# Nanobody side chains at an interface with L-fucose mutarotase

## The starting design

The starting design is a nanobody of 124 residues, modelled against L-fucose mutarotase from jawed vertebrates. Residues are numbered sequentially along each chain, without an antibody numbering scheme.

Target sequence: MVVLKGIPALLSPELLYALARMGHGDTIVLADMNFPTSSICKCGPEEIRADGLGIPQLLEAVLKLLPLDTYVESPSPLEKIERFEFYQQAKKAFAIVATGETALYGNLILKKGVLAPEALF

Starting binder sequence: EVQLVESGGGLVRAGGSLRLSCAASLRILRYLDYVVGWFRQDPGKEREFVAAINTKDGSTSYPDSVKGRFTISKDNARNAVYLQMNNLKPEDTAVYYCAVRLLIFRGPDEYDYWGQGTQVTVSS

Co-folded model of the target and the binder:
Amino acid sequence: MVVLKGIPALLSPELLYALARMGHGDTIVLADMNFPTSSICKCGPEEIRADGLGIPQLLEAVLKLLPLDTYVESPSPLEKIERFEFYQQAKKAFAIVATGETALYGNLILKKGVLAPEALF
Amino acid sequence: EVQLVESGGGLVRAGGSLRLSCAASLRILRYLDYVVGWFRQDPGKEREFVAAINTKDGSTSYPDSVKGRFTISKDNARNAVYLQMNNLKPEDTAVYYCAVRLLIFRGPDEYDYWGQGTQVTVSS
């Protein structure tokens, strides 16, 4: 468990809750302003609002708390994906974070991994 | 918290050399492709591009004013980016800033993170 001290202020309670509930292998999407977040979230993912935040700063904050899948068989989930395939993967996400990011094609999918025992407090 | 820290600045005589380093404590750089740039600025003047390295493919870029004298490089073992400045001239006197641009989000003229700067002074 990650302690609340050292929690970046831009991480909303809703986002923190989602990050904590995600299991190993669950994904979360950081979506730019043009992404159809509300429509896709009707299909299953939780919709989380982060309006007015950029993805780079939000991602840095999330990475302080969220371990990404780092074991040898699984490459990092921070990969560019064809638009069609991205939408298909987004429908399977645990949550989609709607941001104020203005970059075209700036959307990212993050896959939760595990912490190695040495990284636990 | 400070995310980019420059070091290696100081006072040097014309013709001398300095090596600046840029240390980044950004987690995002482990996962996204990025460019490290060096810029310099005198008070009251516009910030001037000095060097860039694309850490994905190793390509570098320099303006004519420093080409042949300055070299940007990345040391993967130390996870650091350096600006080697040789044959320094009084006009190279400035505050030098390192900056990071995330390729997925930004074009060549827009940097996402900036350091606080380090002073370089070249005396005659």

The binder sits on the target through two loops. CDR1 lies along a helix bearing target P56, L59, E60, L63 and K64, and reaches L68 and L78. CDR3 also meets P56 and extends over target I55, K80, E101, A103, G106 and L108.

All structures and outcomes here come from computation, and no affinity has been measured. Each variant makes one replacement in the running best and is compared with it.

## CDR1 and binder position 105

Y31R replaces a CDR1 tyrosine that packs against target L63, L68 and L78. Predicted binding is greatly reduced. The variant has no reliable pose, probably because a charged, flexible side chain suits this group of leucines poorly.

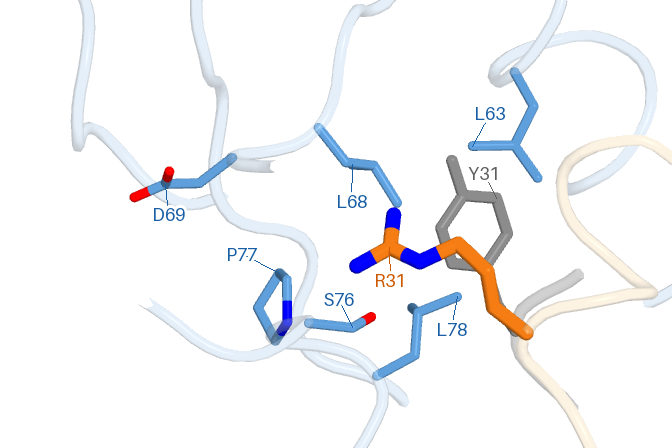
Y31R, laid onto the earlier pose, near target L63, L68 and L78, with the old side chain gray, the new one orange and target residues blue. Only one of the repeated predictions is pictured each time, with dashes for its possible hydrogen bonds; the text goes by what most predictions agree on, which may be fewer bonds.

F105Y adds a hydroxyl to the CDR3 ring that rests on target I55, P56, E101, A103, G106 and L108. The variant outperforms the starting design in silico and becomes the running best. The tyrosine keeps these contacts except L108 and forms a hydrogen bond to the backbone of target G106, which plausibly anchors the ring. Binder Y31 also trades target L78 for Y71, so part of the gain may come from the interface resettling.

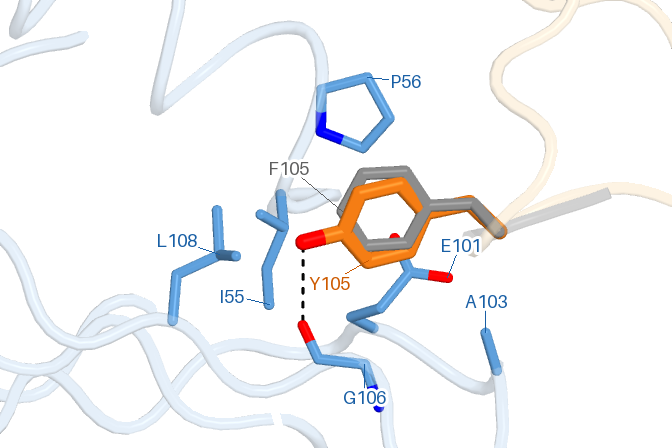
F105Y among target I55, P56, E101, A103, G106 and L108.

Binder R27 makes a salt bridge and a backbone hydrogen bond with target E60 and packs along E60, L63 and K64, despite sharing the charge of K64. With R27P, predicted binding falls sharply, and the binder cannot be placed with confidence. Proline lacks the charge, the reach and the backbone NH of arginine, and any of these losses could contribute.

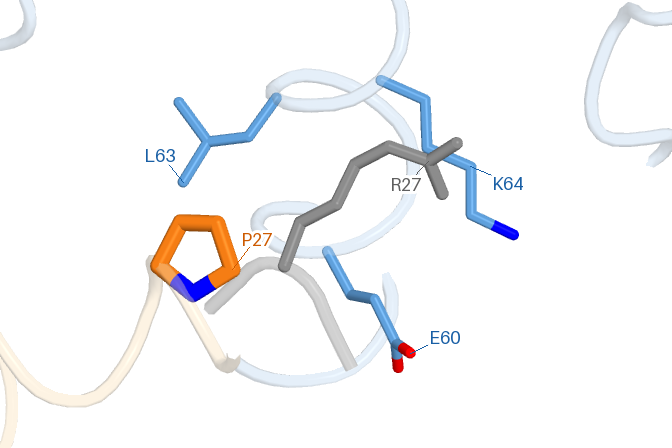
R27P beside target E60, L63 and K64.

Y105T puts threonine in place of the binder tyrosine that covers target I55, P56, E101 and A103 and bonds to G106. It underperforms the running best by a wide margin in silico, with no dependable pose. Threonine retains a hydroxyl but is probably too short to span the surface the ring covers.

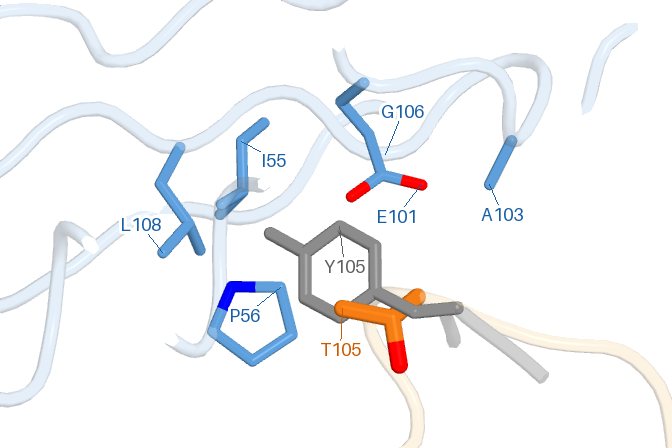
Y105T with target I55, P56, E101, A103 and G106.

Y31F removes the hydroxyl from binder Y31, which now packs on target L63, L68 and Y71 and bonds to Y71 through its own backbone. Predicted binding is reduced. Phenylalanine keeps the two leucines but loses both interactions with Y71. Since the lost bond involves the binder backbone, the hydroxyl may act indirectly by positioning the residue. The milder loss than with arginine suggests that the ring itself is useful.

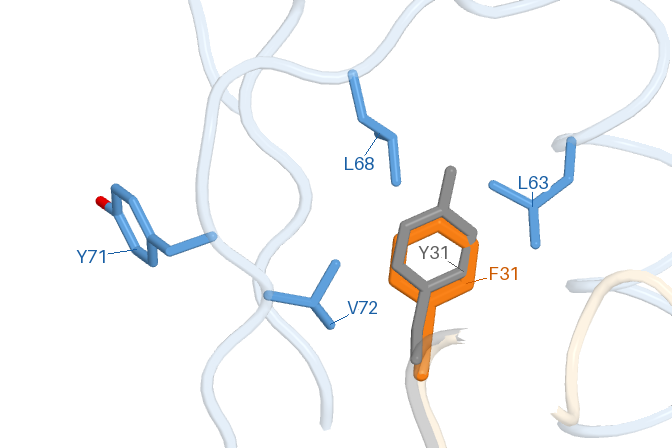
Y31F near target L63, L68 and Y71.

L32V shortens a binder leucine that at this stage touches target L59. The result is a large drop in predicted binding and an uncertain placement. Valine is also hydrophobic, so the likely problem is its shorter reach or the effect of its branching on the loop.

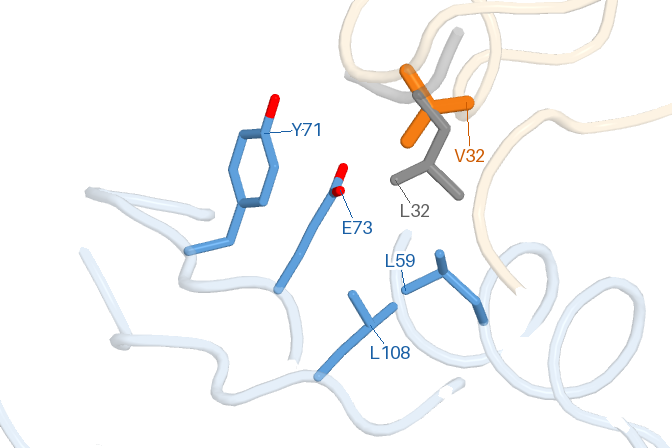
L32V, laid onto the earlier pose, near target L59, Y71, E73 and L108.

Y105N substitutes a small amide for the binder ring lying between target I55, P56, E101, A103 and G106. Predicted binding is much reduced, and no trustworthy pose emerges. As with threonine, the ability to form hydrogen bonds appears insufficient without the broad aromatic face.

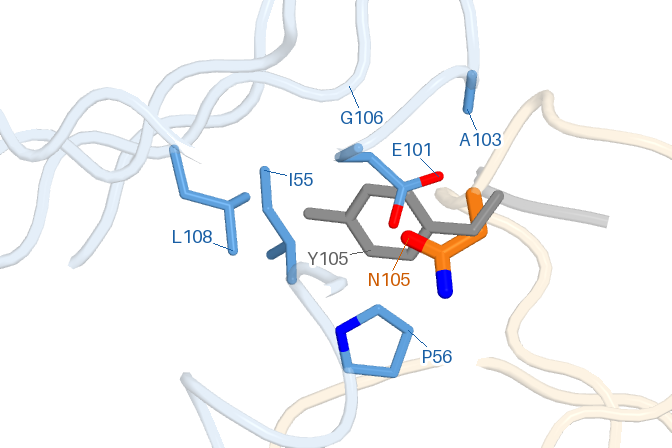
Y105N, laid onto the earlier pose, with target I55, P56, E101, A103 and G106.

## CDR3 around target P56 and E73

D112T replaces a binder aspartate that packs against target P56. In silico, the variant falls far behind the running best and yields no convincing pose. That modest contact does not explain so large a loss, though the aspartate may help to shape CDR3.

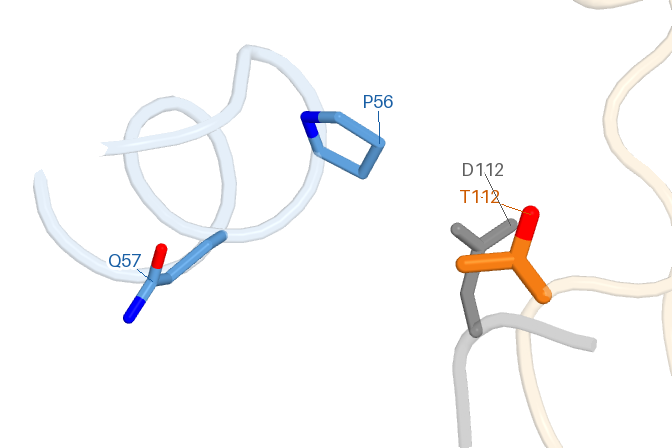
D112T beside target P56 and Q57.

I104R introduces a long, positive side chain where a binder isoleucine touches target E73 and G106. Predicted binding is improved, and the replacement is carried forward with F105Y. The arginine packs on E73, forms a salt bridge with it, and hydrogen-bonds to the backbones of target S74 and target Y105. An acid flanked by accessible backbone groups probably suits arginine better than a purely nonpolar residue. The gain comes even though binder D112 and Y113 lose contacts around target P56 and Q57.

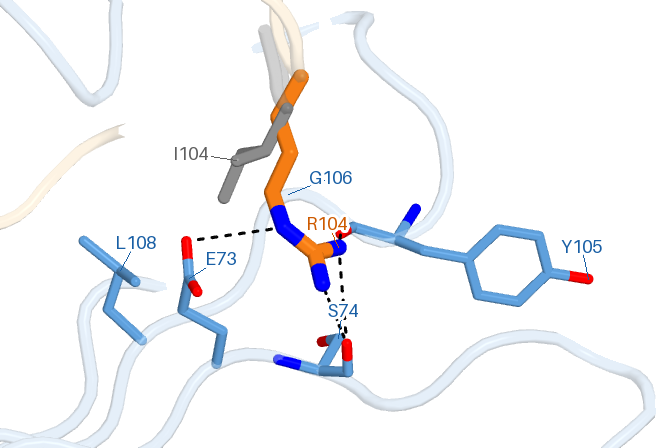
I104R with target E73, S74, Y105 and G106.

Binder L102 rests on target P56, and L102G deletes its side chain. The variant underperforms heavily in silico, leaving the pose unresolved. Glycine offers the proline ring no nonpolar cover and may also make CDR3 too flexible.

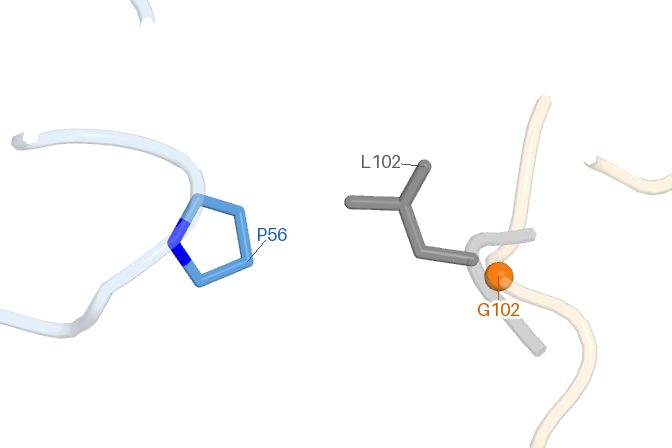
L102G, laid onto the earlier pose, next to target P56.

## The target helix and its neighbouring surface

L32V is tested again in the new running best, where the binder leucine touches both target L59 and L108. Predicted binding is again greatly reduced, with no reliable pose. The same result in both backgrounds suggests that this position needs the length or shape of leucine.

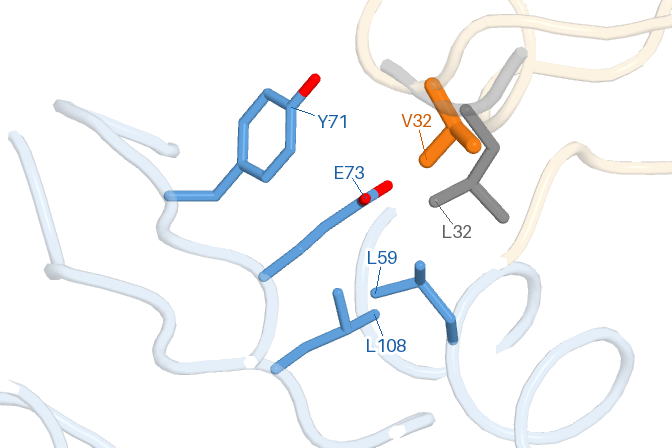
L32V near target L59, Y71, E73 and L108.

R27A trims the binder arginine that pairs with target E60 and lies along L63 and K64. A steep loss of predicted binding follows, and the placement is uncertain. Alanine retains a backbone NH, so proline's backbone constraints need not be the cause of the earlier loss. Both results point to the charge and packing of the arginine side chain.

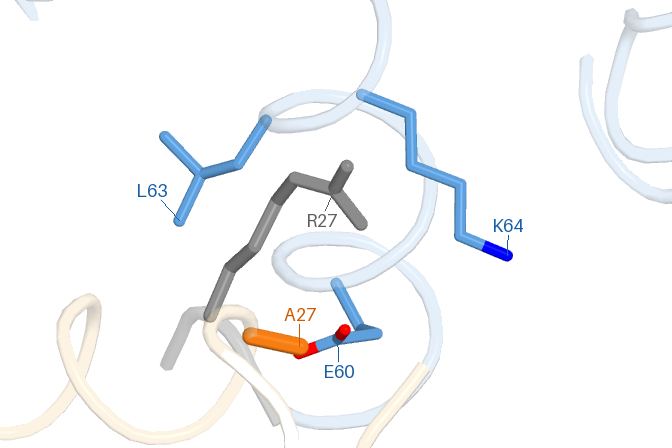
R27A, laid onto the earlier pose, beside target E60, L63 and K64.

Y105K places a lysine where the binder tyrosine packs on target I55, P56, E101, A103 and G106. The variant strongly underperforms in silico and has no credible pose. Although lysine could in principle pair with E101, the series suggests that this largely nonpolar site prefers a flat ring to either a short polar group or a long charged one.

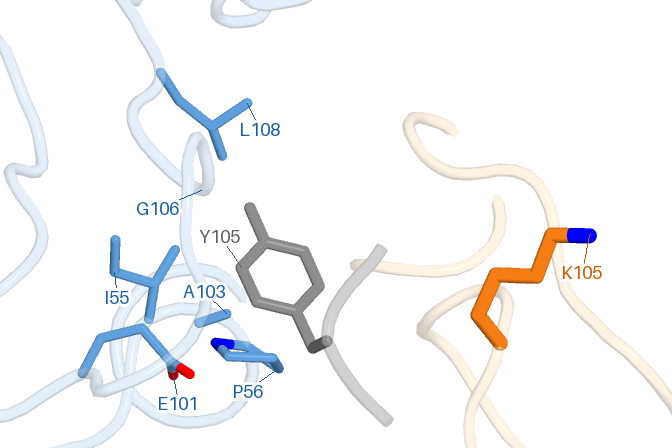
Y105K, laid onto the earlier pose, among target I55, P56, E101, A103 and G106.

L26E puts an acid in place of the binder leucine that packs on target E60. Predicted binding is substantially reduced. The new glutamate sits close to the like charge of E60, and repulsion is a likely cause of the changes around it. Binder R27 loses its packing and backbone bond with E60, and binder E1 loses a salt bridge with target K64. New hydrogen bonds from E1 to target E60 and from R27 to the target L63 backbone apparently do not compensate.

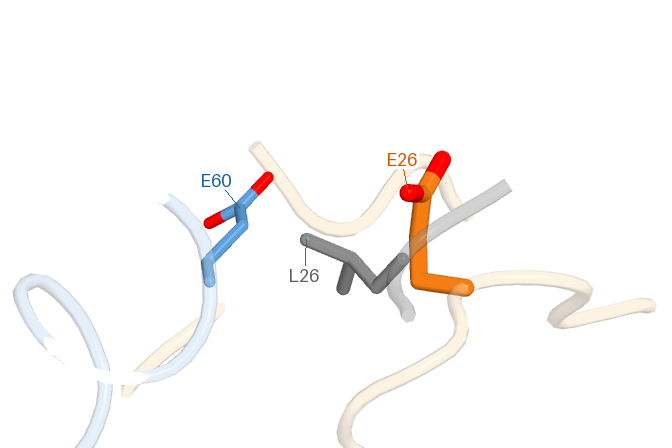
L26E next to target E60.

## CDR3 near target Q57 and E101

Y113F removes the hydroxyl from a binder tyrosine that now only grazes target P56 and Q57. The variant outperforms the running best in silico and takes its place. Phenylalanine packs on P56, Q57 and E60, while binder D112 regains P56 and bonds through its backbone to Q57. Binder L32 loses its contact with target L59. The hydroxyl had already lost its hydrogen bond to the target, and removing it may let the ring settle closer to the helix.

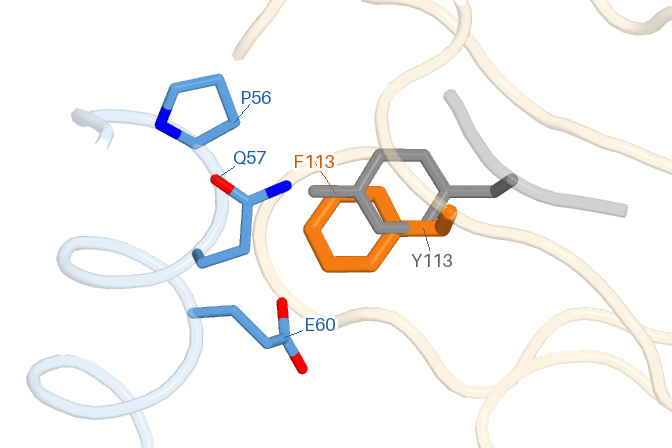
Y113F against target P56, Q57 and E60.

R106L exchanges a binder arginine, salt-bridged to target E101, for leucine. Predicted binding is reduced by a large margin. The leucine packs on target P77 and target Y105, but the salt bridge is gone, as are the hydrogen bonds from binder R104 and binder Y105 to the target backbone. The charge pair probably helps to hold this stretch of CDR3 in register.

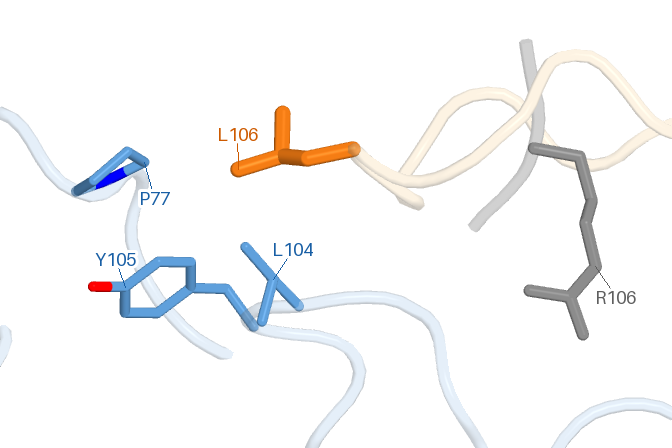
R106L, with the old binder laid onto the new pose, near target P77, L104 and Y105.

## The resulting complex

The best design overall carries F105Y, I104R and Y113F, all in CDR3. It far outperforms the starting design in silico, and its interface is predicted with confidence.

Final binder sequence: EVQLVESGGGLVRAGGSLRLSCAASLRILRYLDYVVGWFRQDPGKEREFVAAINTKDGSTSYPDSVKGRFTISKDNARNAVYLQMNNLKPEDTAVYYCAVRLLRYRGPDEYDFWGQGTQVTVSS

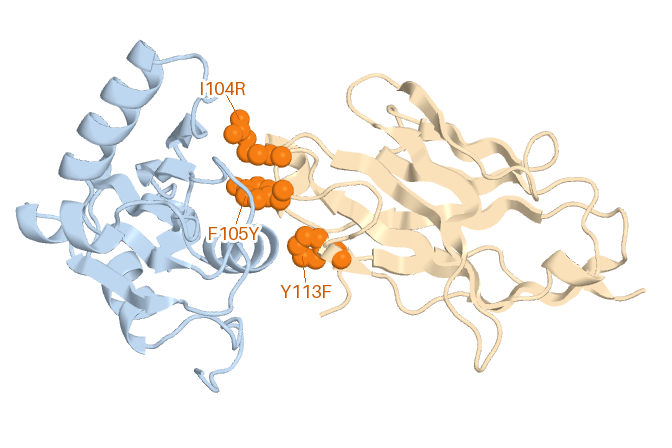
The whole final complex, with the target pale blue, the binder pale orange and the side chains that differ from the start as orange spheres.

## What the predictions favor at this site

The predictions favor positive charge opposite the target's glutamates, with binder R27 pairing with E60, R104 with E73 and R106 with E101. They also favor aromatic rings at three binder positions. Tyrosine at 105 covers the surface from target I55 and P56 to G106, and tyrosine at 31 meets target L63, L68 and Y71. Phenylalanine at 113 lies against target P56, Q57 and E60. The choice of ring is local, since tyrosine is preferred where it comes with a hydrogen bond and phenylalanine where the tyrosine has none to the target.

Leucines at binder positions 26, 32 and 102 and aspartate at 112 are best retained, although few alternatives have been tested. The models disfavor an acid beside target E60, removing the arginines at 27 or 106, shortening the leucines at 32 or 102, and putting non-aromatic side chains at 31 or 105.